The target is PTS sugar transporter subunit IIA.

Target sequence: MHCRLFFTVEKLLTFFKEPLFICDQDFETKEEVLHFLCHCINEQYQMPNNFEALVFEREAFFGTDFLPMVAFPHPNVLIGSETVIAVAHLKKPIFWYKQSVRLVFLLVIAEQDHLKAKSLNDHLIKICTSSEKVNELIATNDFITFIHHLKE

Starting binder: SMSLKAFIIVLILSASQNQELYNKYKEAKFTGNKFVYEQPDDFDVNSPEAQEAIEAAKELIRAIAKYNDDEELLEEPLERLEAIVKAEQ

Co-folded model of the target and the binder:
Amino acid sequence: MHCRLFFTVEKLLTFFKEPLFICDQDFETKEEVLHFLCHCINEQYQMPNNFEALVFEREAFFGTDFLPMVAFPHPNVLIGSETVIAVAHLKKPIFWYKQSVRLVFLLVIAEQDHLKAKSLNDHLIKICTSSEKVNELIATNDFITFIHHLKE
Amino acid sequence: SMSLKAFIIVLILSASQNQELYNKYKEAKFTGNKFVYEQPDDFDVNSPEAQEAIEAAKELIRAIAKYNDDEELLEEPLERLEAIVKAEQ
Repeated sequence: MHCRLFFTVEKLLTFFKEPLFICDQDFETKEEVLHFLCHCINEQYQMPNNFEALVFEREAFFGTDFLPMVAFPHPNVLIGSETVIAVAHLKKPIFWYKQSVRLVFLLVIAEQDHLKAKSLNDHLIKICTSSEKVNELIATNDFITFIHHLKE
Repeated sequence: SMSLKAFIIVLILSASQNQELYNKYKEAKFTGNKFVYEQPDDFDVNSPEAQEAIEAAKELIRAIAKYNDDEELLEEPLERLEAIVKAEQ
């Protein structure tokens, strides 16, 4: 019963929300970025009180800047009523754990979407291993154009 | 198509987004994470460091399949990992 493990990229990209695409903020530290993104999510999606603490706890265990210029913070649980991805499109590089980043993808996976999470992660990592694609994403301050670059 | 490093990153990310799998990831934390941050992009796949990371990836794949009680979550990722390793040799 596994013929339904495929999820279209277009359907996965609906997890990105325009109000959660952040590009006009002056951030100095990882903690400022994470706090702001968690705040934006909490204002729209009614997260449990410990949501932000779970994101910081996961990040403190081992940093999520797995690829050059990019970090993937997330809570260590499936949480929330729906899956959302917040993006911090940074004006300047911010030191994360072992390197500086320009893009931050805060990934919040709801329990009902746990099978989609693998496909989402696979796609995002494939895109972000390309320095050319990462540079295109960094050069874009427009949500619609940013999402179009993620389709390719 | 995906490098060994990228494949391991996907496994780490997928495991750490789920509390039960997160505990298994924590048990293996230094093996996969160490490889991702410390090995150069032109690493030797046959090195002890790479082989240790490959075994850690298999452990994560087994944990994911066990958590979901789904044999296909085991078989396909192990086949992909083997193909990736051969392609990098």

All structures and binding outcomes here are computer predictions, not measurements.

## Variant 1: position 30

p.Phe30Lys is predicted to be very harmful, leaving no reliable binding pose. Binder Phe30, in helix 2, has no stable contact with the target, so the contacts don't explain why trading its ring for a charge costs so much.

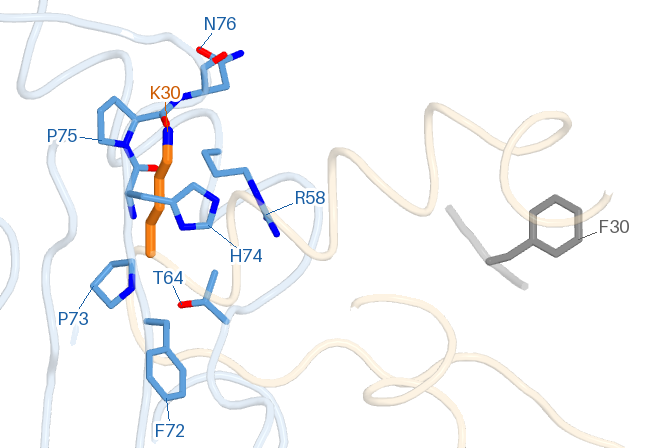
p.Phe30Lys overlaid on the incumbent's pose near target Arg58, His74 and Asn76, with the old side chain gray, the new one orange and target residues blue. Dashes in these pictures mark polar contacts in a single prediction; the text goes by what most predictions agree on, which may be fewer bonds.

## Variant 2: position 6

With p.Ala6Thr, predicted binding is much weaker. In helix 1, binder Ala6 only grazes target Ile125 and Thr129. The branched threonine may crowd that spot or strain the helix, but the variant's placement is too uncertain to tell.

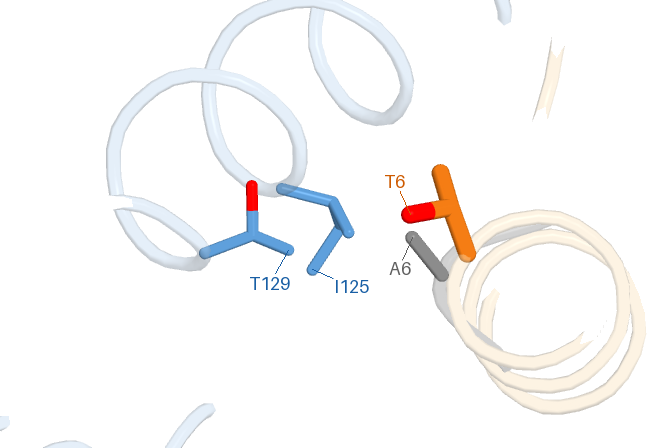
p.Ala6Thr beside target Ile125 and Thr129.

## Variant 3: positions 10, 26, 29 and 70

p.Val10Asn + p.Lys26Leu + p.Lys29Leu + p.Asp70Ala comes out far behind in the prediction, without a convincing pose. Binder Val10 normally rests against target Asn121, Asp122 and Ile125, packing that polar asparagine could spoil. Binder Lys26 and, marginally, Lys29 touch target Phe61, while the binder's loop residue Asp70 has no lasting contact. No single substitution can be blamed.

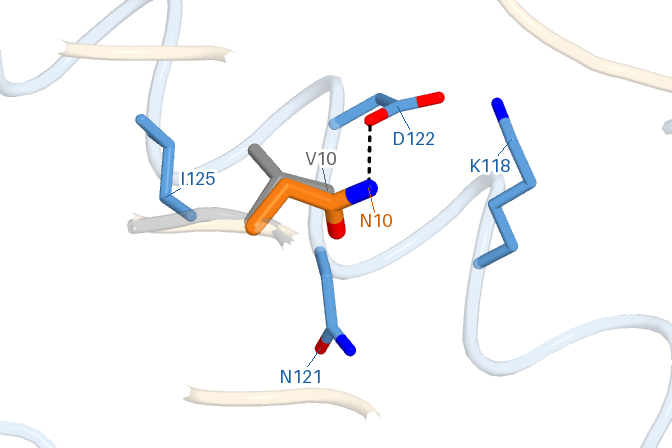
p.Val10Asn with target Lys118, Asn121, Asp122 and Ile125.

## Variant 4: positions 13, 29, 68 and 80

Predicted binding is far weaker for p.Leu13Pro + p.Lys29His + p.Asn68Asp + p.Arg80Glu, and no dependable complex emerges. Proline probably distorts helix 1 where binder Leu13 meets target His74, Leu107 and Asn121. Binder Arg80's salt bridge with target Asp122 would become a pairing of like charges, and binder Asn68's hydrogen bond to target His114 might also suffer.

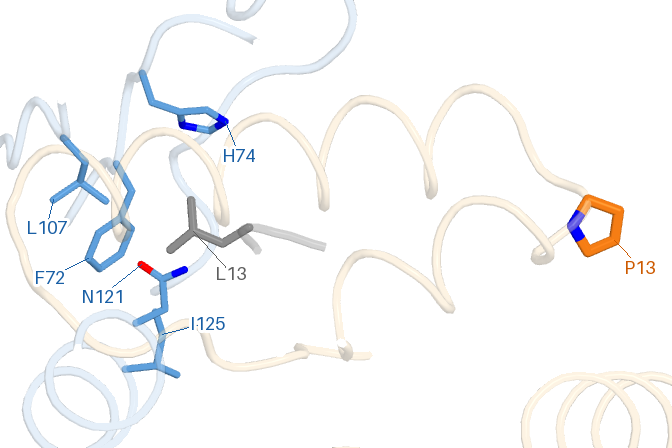
p.Leu13Pro superposed on the incumbent's pose, with target His74, Leu107 and Asn121.

## Variant 5: position 16

p.Ser16Arg is predicted to be severely harmful. In helix 1, the binder's small serine hydrogen-bonds to target Arg58 and His74 and fits against both. Arginine presumably brings too much bulk, plus a positive charge beside target Arg58, though there is no trustworthy pose to check.

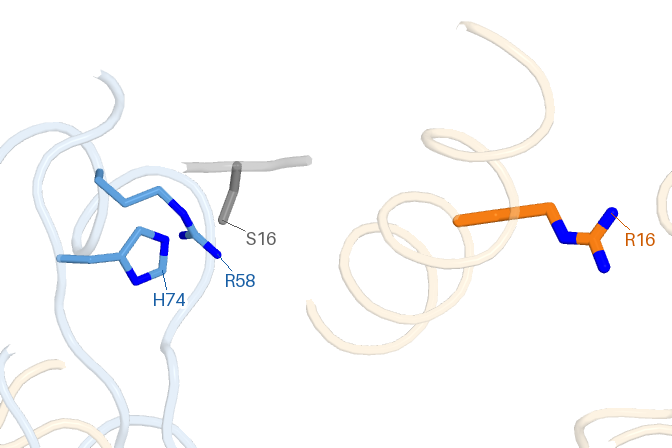
p.Ser16Arg placed on the incumbent's pose next to target Arg58 and His74.

## Variant 6: position 22

The prediction puts p.Tyr22Leu far behind, with its docking unresolved. From helix 2, binder Tyr22 lies against target Arg58, Phe61 and Asn76. Leucine is hydrophobic but shorter and not flat, which suggests the ring's reach and shape matter.

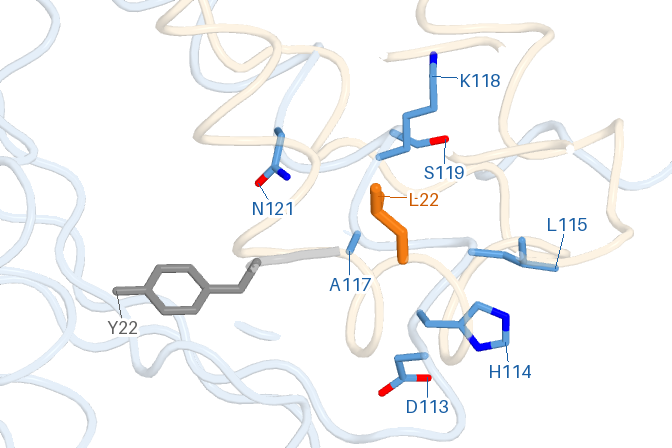
p.Tyr22Leu overlaid on the incumbent's pose, with target His114, Lys118 and Asn121 among the residues drawn.

## Variant 7: positions 10, 13, 17 and 70

p.Val10Asn + p.Leu13Tyr + p.Gln17Ser + p.Asp70Ser makes predicted binding much weaker and the pose uncertain. Binder Gln17 leans on target His74 and hydrogen-bonds to target Asn121, which serine may be too short to reach. Binder Val10 and Leu13 touch that same asparagine, so the damage could be shared.

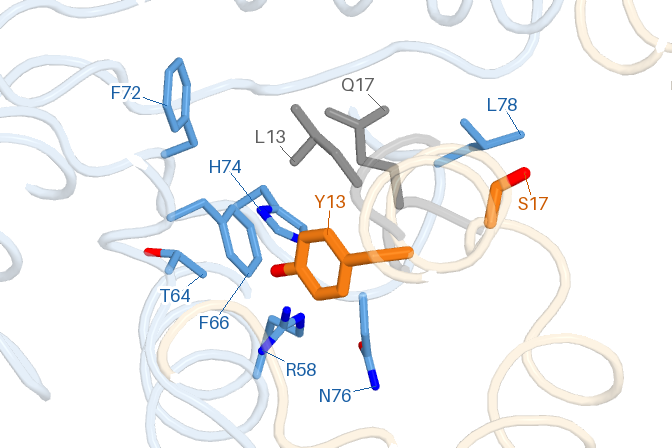
p.Gln17Ser and p.Leu13Tyr set on the incumbent's pose, with target Phe66, Phe72, His74 and Leu78.

## Variant 8: positions 2, 14, 17 and 22

p.Met2Gln + p.Ser14Trp + p.Gln17Ile + p.Tyr22Ser is predicted to be highly harmful, with no credible pose. It replaces binder Ser14 and Gln17, both hydrogen-bonded to target Asn121, and binder Met2, which touches target Lys126. Given variant 6, losing the binder's Tyr22 ring might be enough alone.

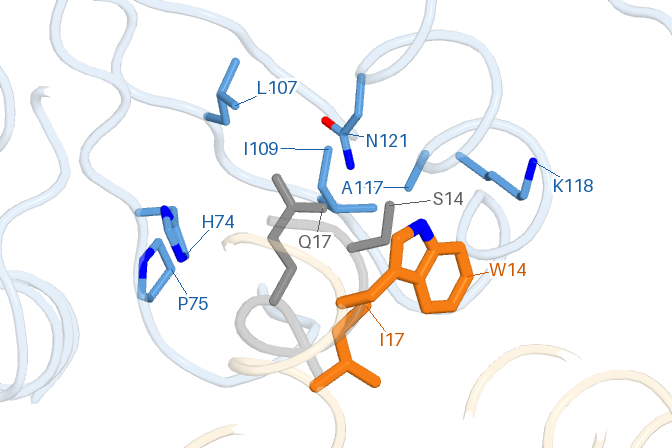
p.Gln17Ile and p.Ser14Trp superposed on the incumbent's pose, with target His74, Ile109, Lys118 and Asn121.

## Variant 9: position 10

p.Val10Phe falls far behind the starting binder in the prediction. The binder's compact valine fits against Asn121, Asp122 and Ile125 on a target helix. The variant cannot be placed reliably, plausibly because a phenyl ring wedges the helices apart.

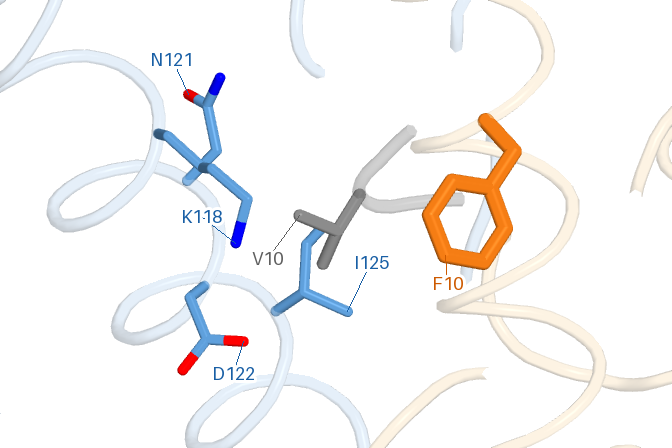
p.Val10Phe overlaid on the incumbent's pose beside target Lys118, Asn121, Asp122 and Ile125.

## Variant 10: position 72

With p.Glu72Ala, predicted binding is much stronger, and this becomes the incumbent. In helix 4, binder Glu72 touches and hydrogen-bonds to target His2, whereas alanine has no stable target contact. Binder Met2 also leaves target Lys126. Lost contacts don't readily explain a gain, though reaching target His2 may hold the binder in a less favorable position.

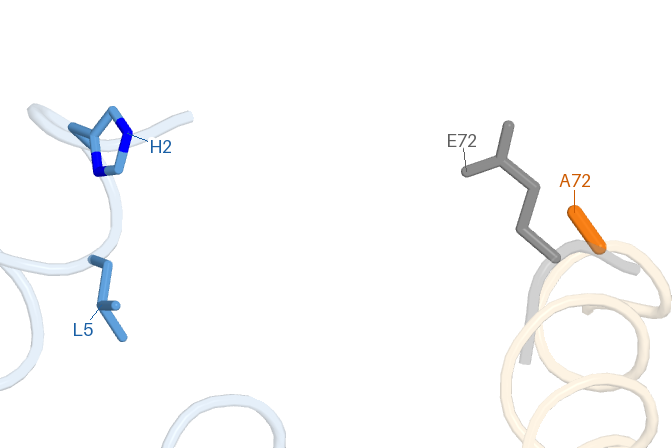
p.Glu72Ala with target His2 and Leu5.

## Variant 11: position 29

p.Lys29Leu is predicted to be helpful and is carried forward. The incumbent's lysine has no steady partner on the target, but leucine settles against target Phe61, likely extending helix 2's hydrophobic face. Binder Met2 regains target Lys126 and binder Asn68 picks up target Leu115, while binder Ser16 and Asn18 lose packing against target His74 and Leu78, respectively. This substitution was also in variant 3, showing how a poor combination can hide a useful member.

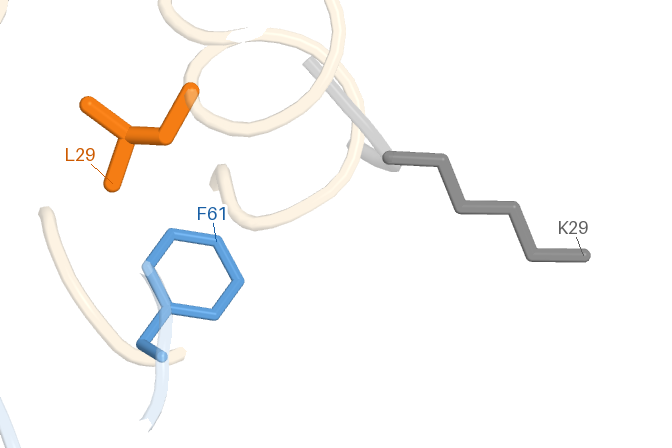
p.Lys29Leu beside target Phe61, with the previous binder overlaid on the new pose.

## Variant 12: position 30

On this background, p.Phe30Lys is predicted to be harmless, about level with the incumbent, which stays. Binder Phe30 now touches target Phe62, and lysine lies against both target Phe61 and Phe62, presumably through its aliphatic stem. The contrast with variant 1 suggests that tolerance here depends on the rest of the binder.

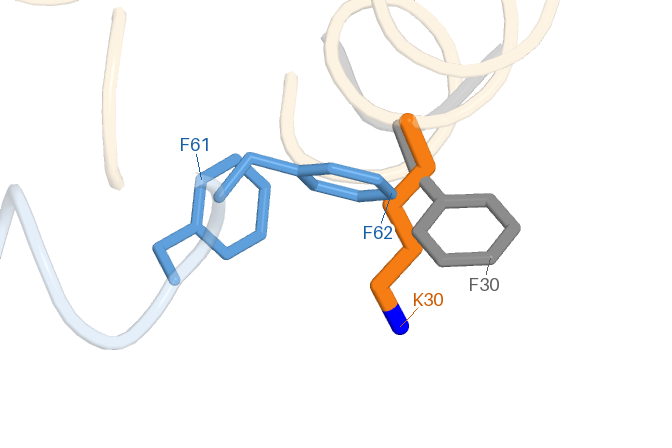
p.Phe30Lys with target Phe61 and Phe62.

## Variant 13: positions 13, 16, 37 and 67

p.Leu13Ser + p.Ser16Tyr + p.Tyr37Thr + p.Tyr67Trp comes out behind in the prediction and is dropped. Binder Leu13 nestles among target Phe66, Phe72, Asn121 and Ile125, whereas serine only skims the surface. Binder Tyr16 touches target Arg58 and His74 without serine's hydrogen bonds.

Binder Thr37 still reaches target Phe62, Tyr97 and Lys98, adding a backbone hydrogen bond to the last, but loses target Phe66 and the hydrogen bonds to target Gly63 and Asp65. Binder Trp67 makes no lasting contact, and binder Gln17 and Gln19 also lose hydrogen bonds. Any of these losses could contribute.

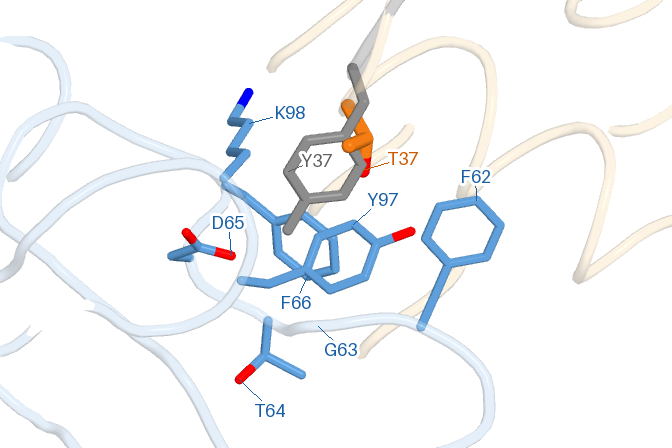
p.Tyr37Thr with target Phe62, Gly63, Asp65, Phe66, Tyr97 and Lys98.

## Variant 14: positions 14, 33, 72 and 77

Predicted binding is stronger for p.Ser14Thr + p.Asn33Ala + p.Ala72Glu + p.Pro77Leu, the new incumbent. Binder Thr14 keeps the hydrogen bond to target Asn121 and, with its extra methyl, adds packing against target Ala117 and Lys118. In helix 4, binder Leu77 rests on that lysine, which proline only brushed, and binder Val10 now joins it.

Binder Ala33 retains contact with target Phe62, which gains binder Ile12 and Leu29 as partners while losing binder Phe30 and Tyr37. Binder Glu72 returns without its bond to target His2. Better packing around target Lys118 is a plausible cause, but no substitution is isolated.

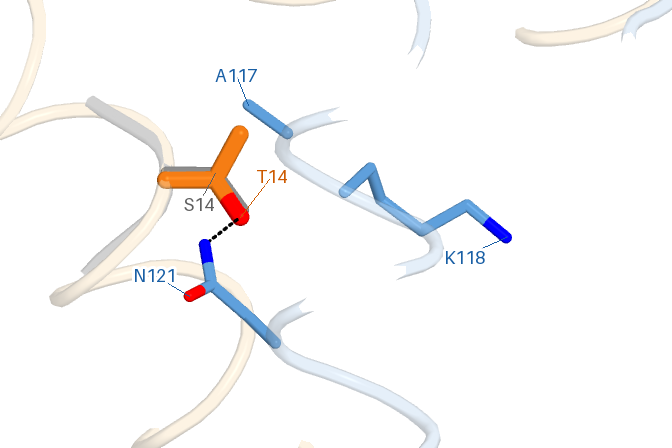
p.Ser14Thr with target Ala117, Lys118 and Asn121.

## Variant 15: position 72

p.Glu72Asp leaves predicted binding essentially unchanged, so the incumbent stays. Neither acid has a persistent target contact, which probably explains why shortening the side chain matters little.

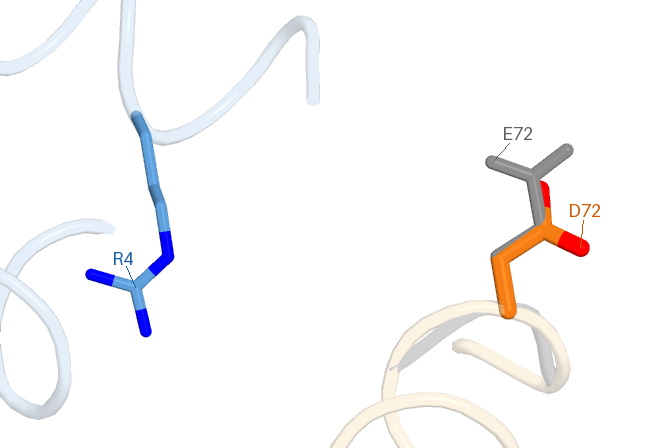
p.Glu72Asp with target Arg4.

## What the predictions favor

The best design is variant 14, predicted to bind much more strongly than the start. Its net change is p.Ser14Thr + p.Lys29Leu + p.Asn33Ala + p.Pro77Leu.

Final binder: SMSLKAFIIVLILTASQNQELYNKYKEALFTGAKFVYEQPDDFDVNSPEAQEAIEAAKELIRAIAKYNDDEELLEELLERLEAIVKAEQ

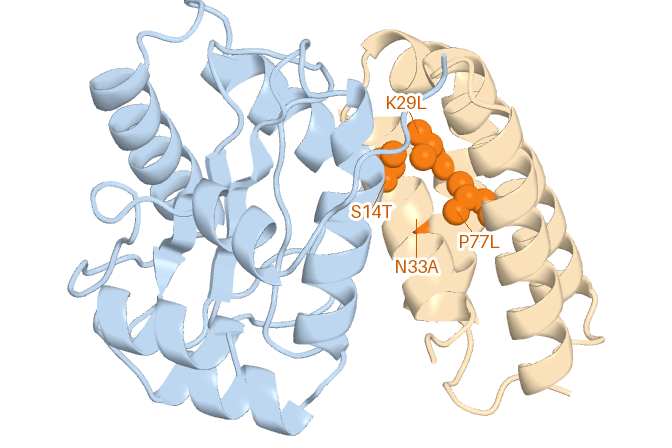
The final complex, with the target pale blue, the binder pale orange and side chains that differ from the start as orange spheres.

Binder helices 1 and 2 carry most of the modelled interface. On helix 1, the predictions favor aliphatic Ile9, Val10, Ile12 and Leu13 across the surface around target Phe66 and Ile125, with a small Ala6 alongside. Polar residues complete this face: binder Ser16 hydrogen-bonds to target Arg58 and His74, and binder Thr14 and Gln17 to target Asn121.

On helix 2, they favor aromatic Tyr22 and hydrophobic Leu29 against target Phe61. Binder Tyr37 hydrogen-bonding to target Asp65, binder Leu77 against target Lys118 and binder Arg80 paired with target Asp122 also look useful, though these positions were only varied in combinations.

The predictions argue against extra bulk at binder positions 6, 10 and 16, losing the ring at 22, and probably proline or serine at 13. Position 72 needs no target contact, and effects there and at 30 appear to depend on the surrounding sequence.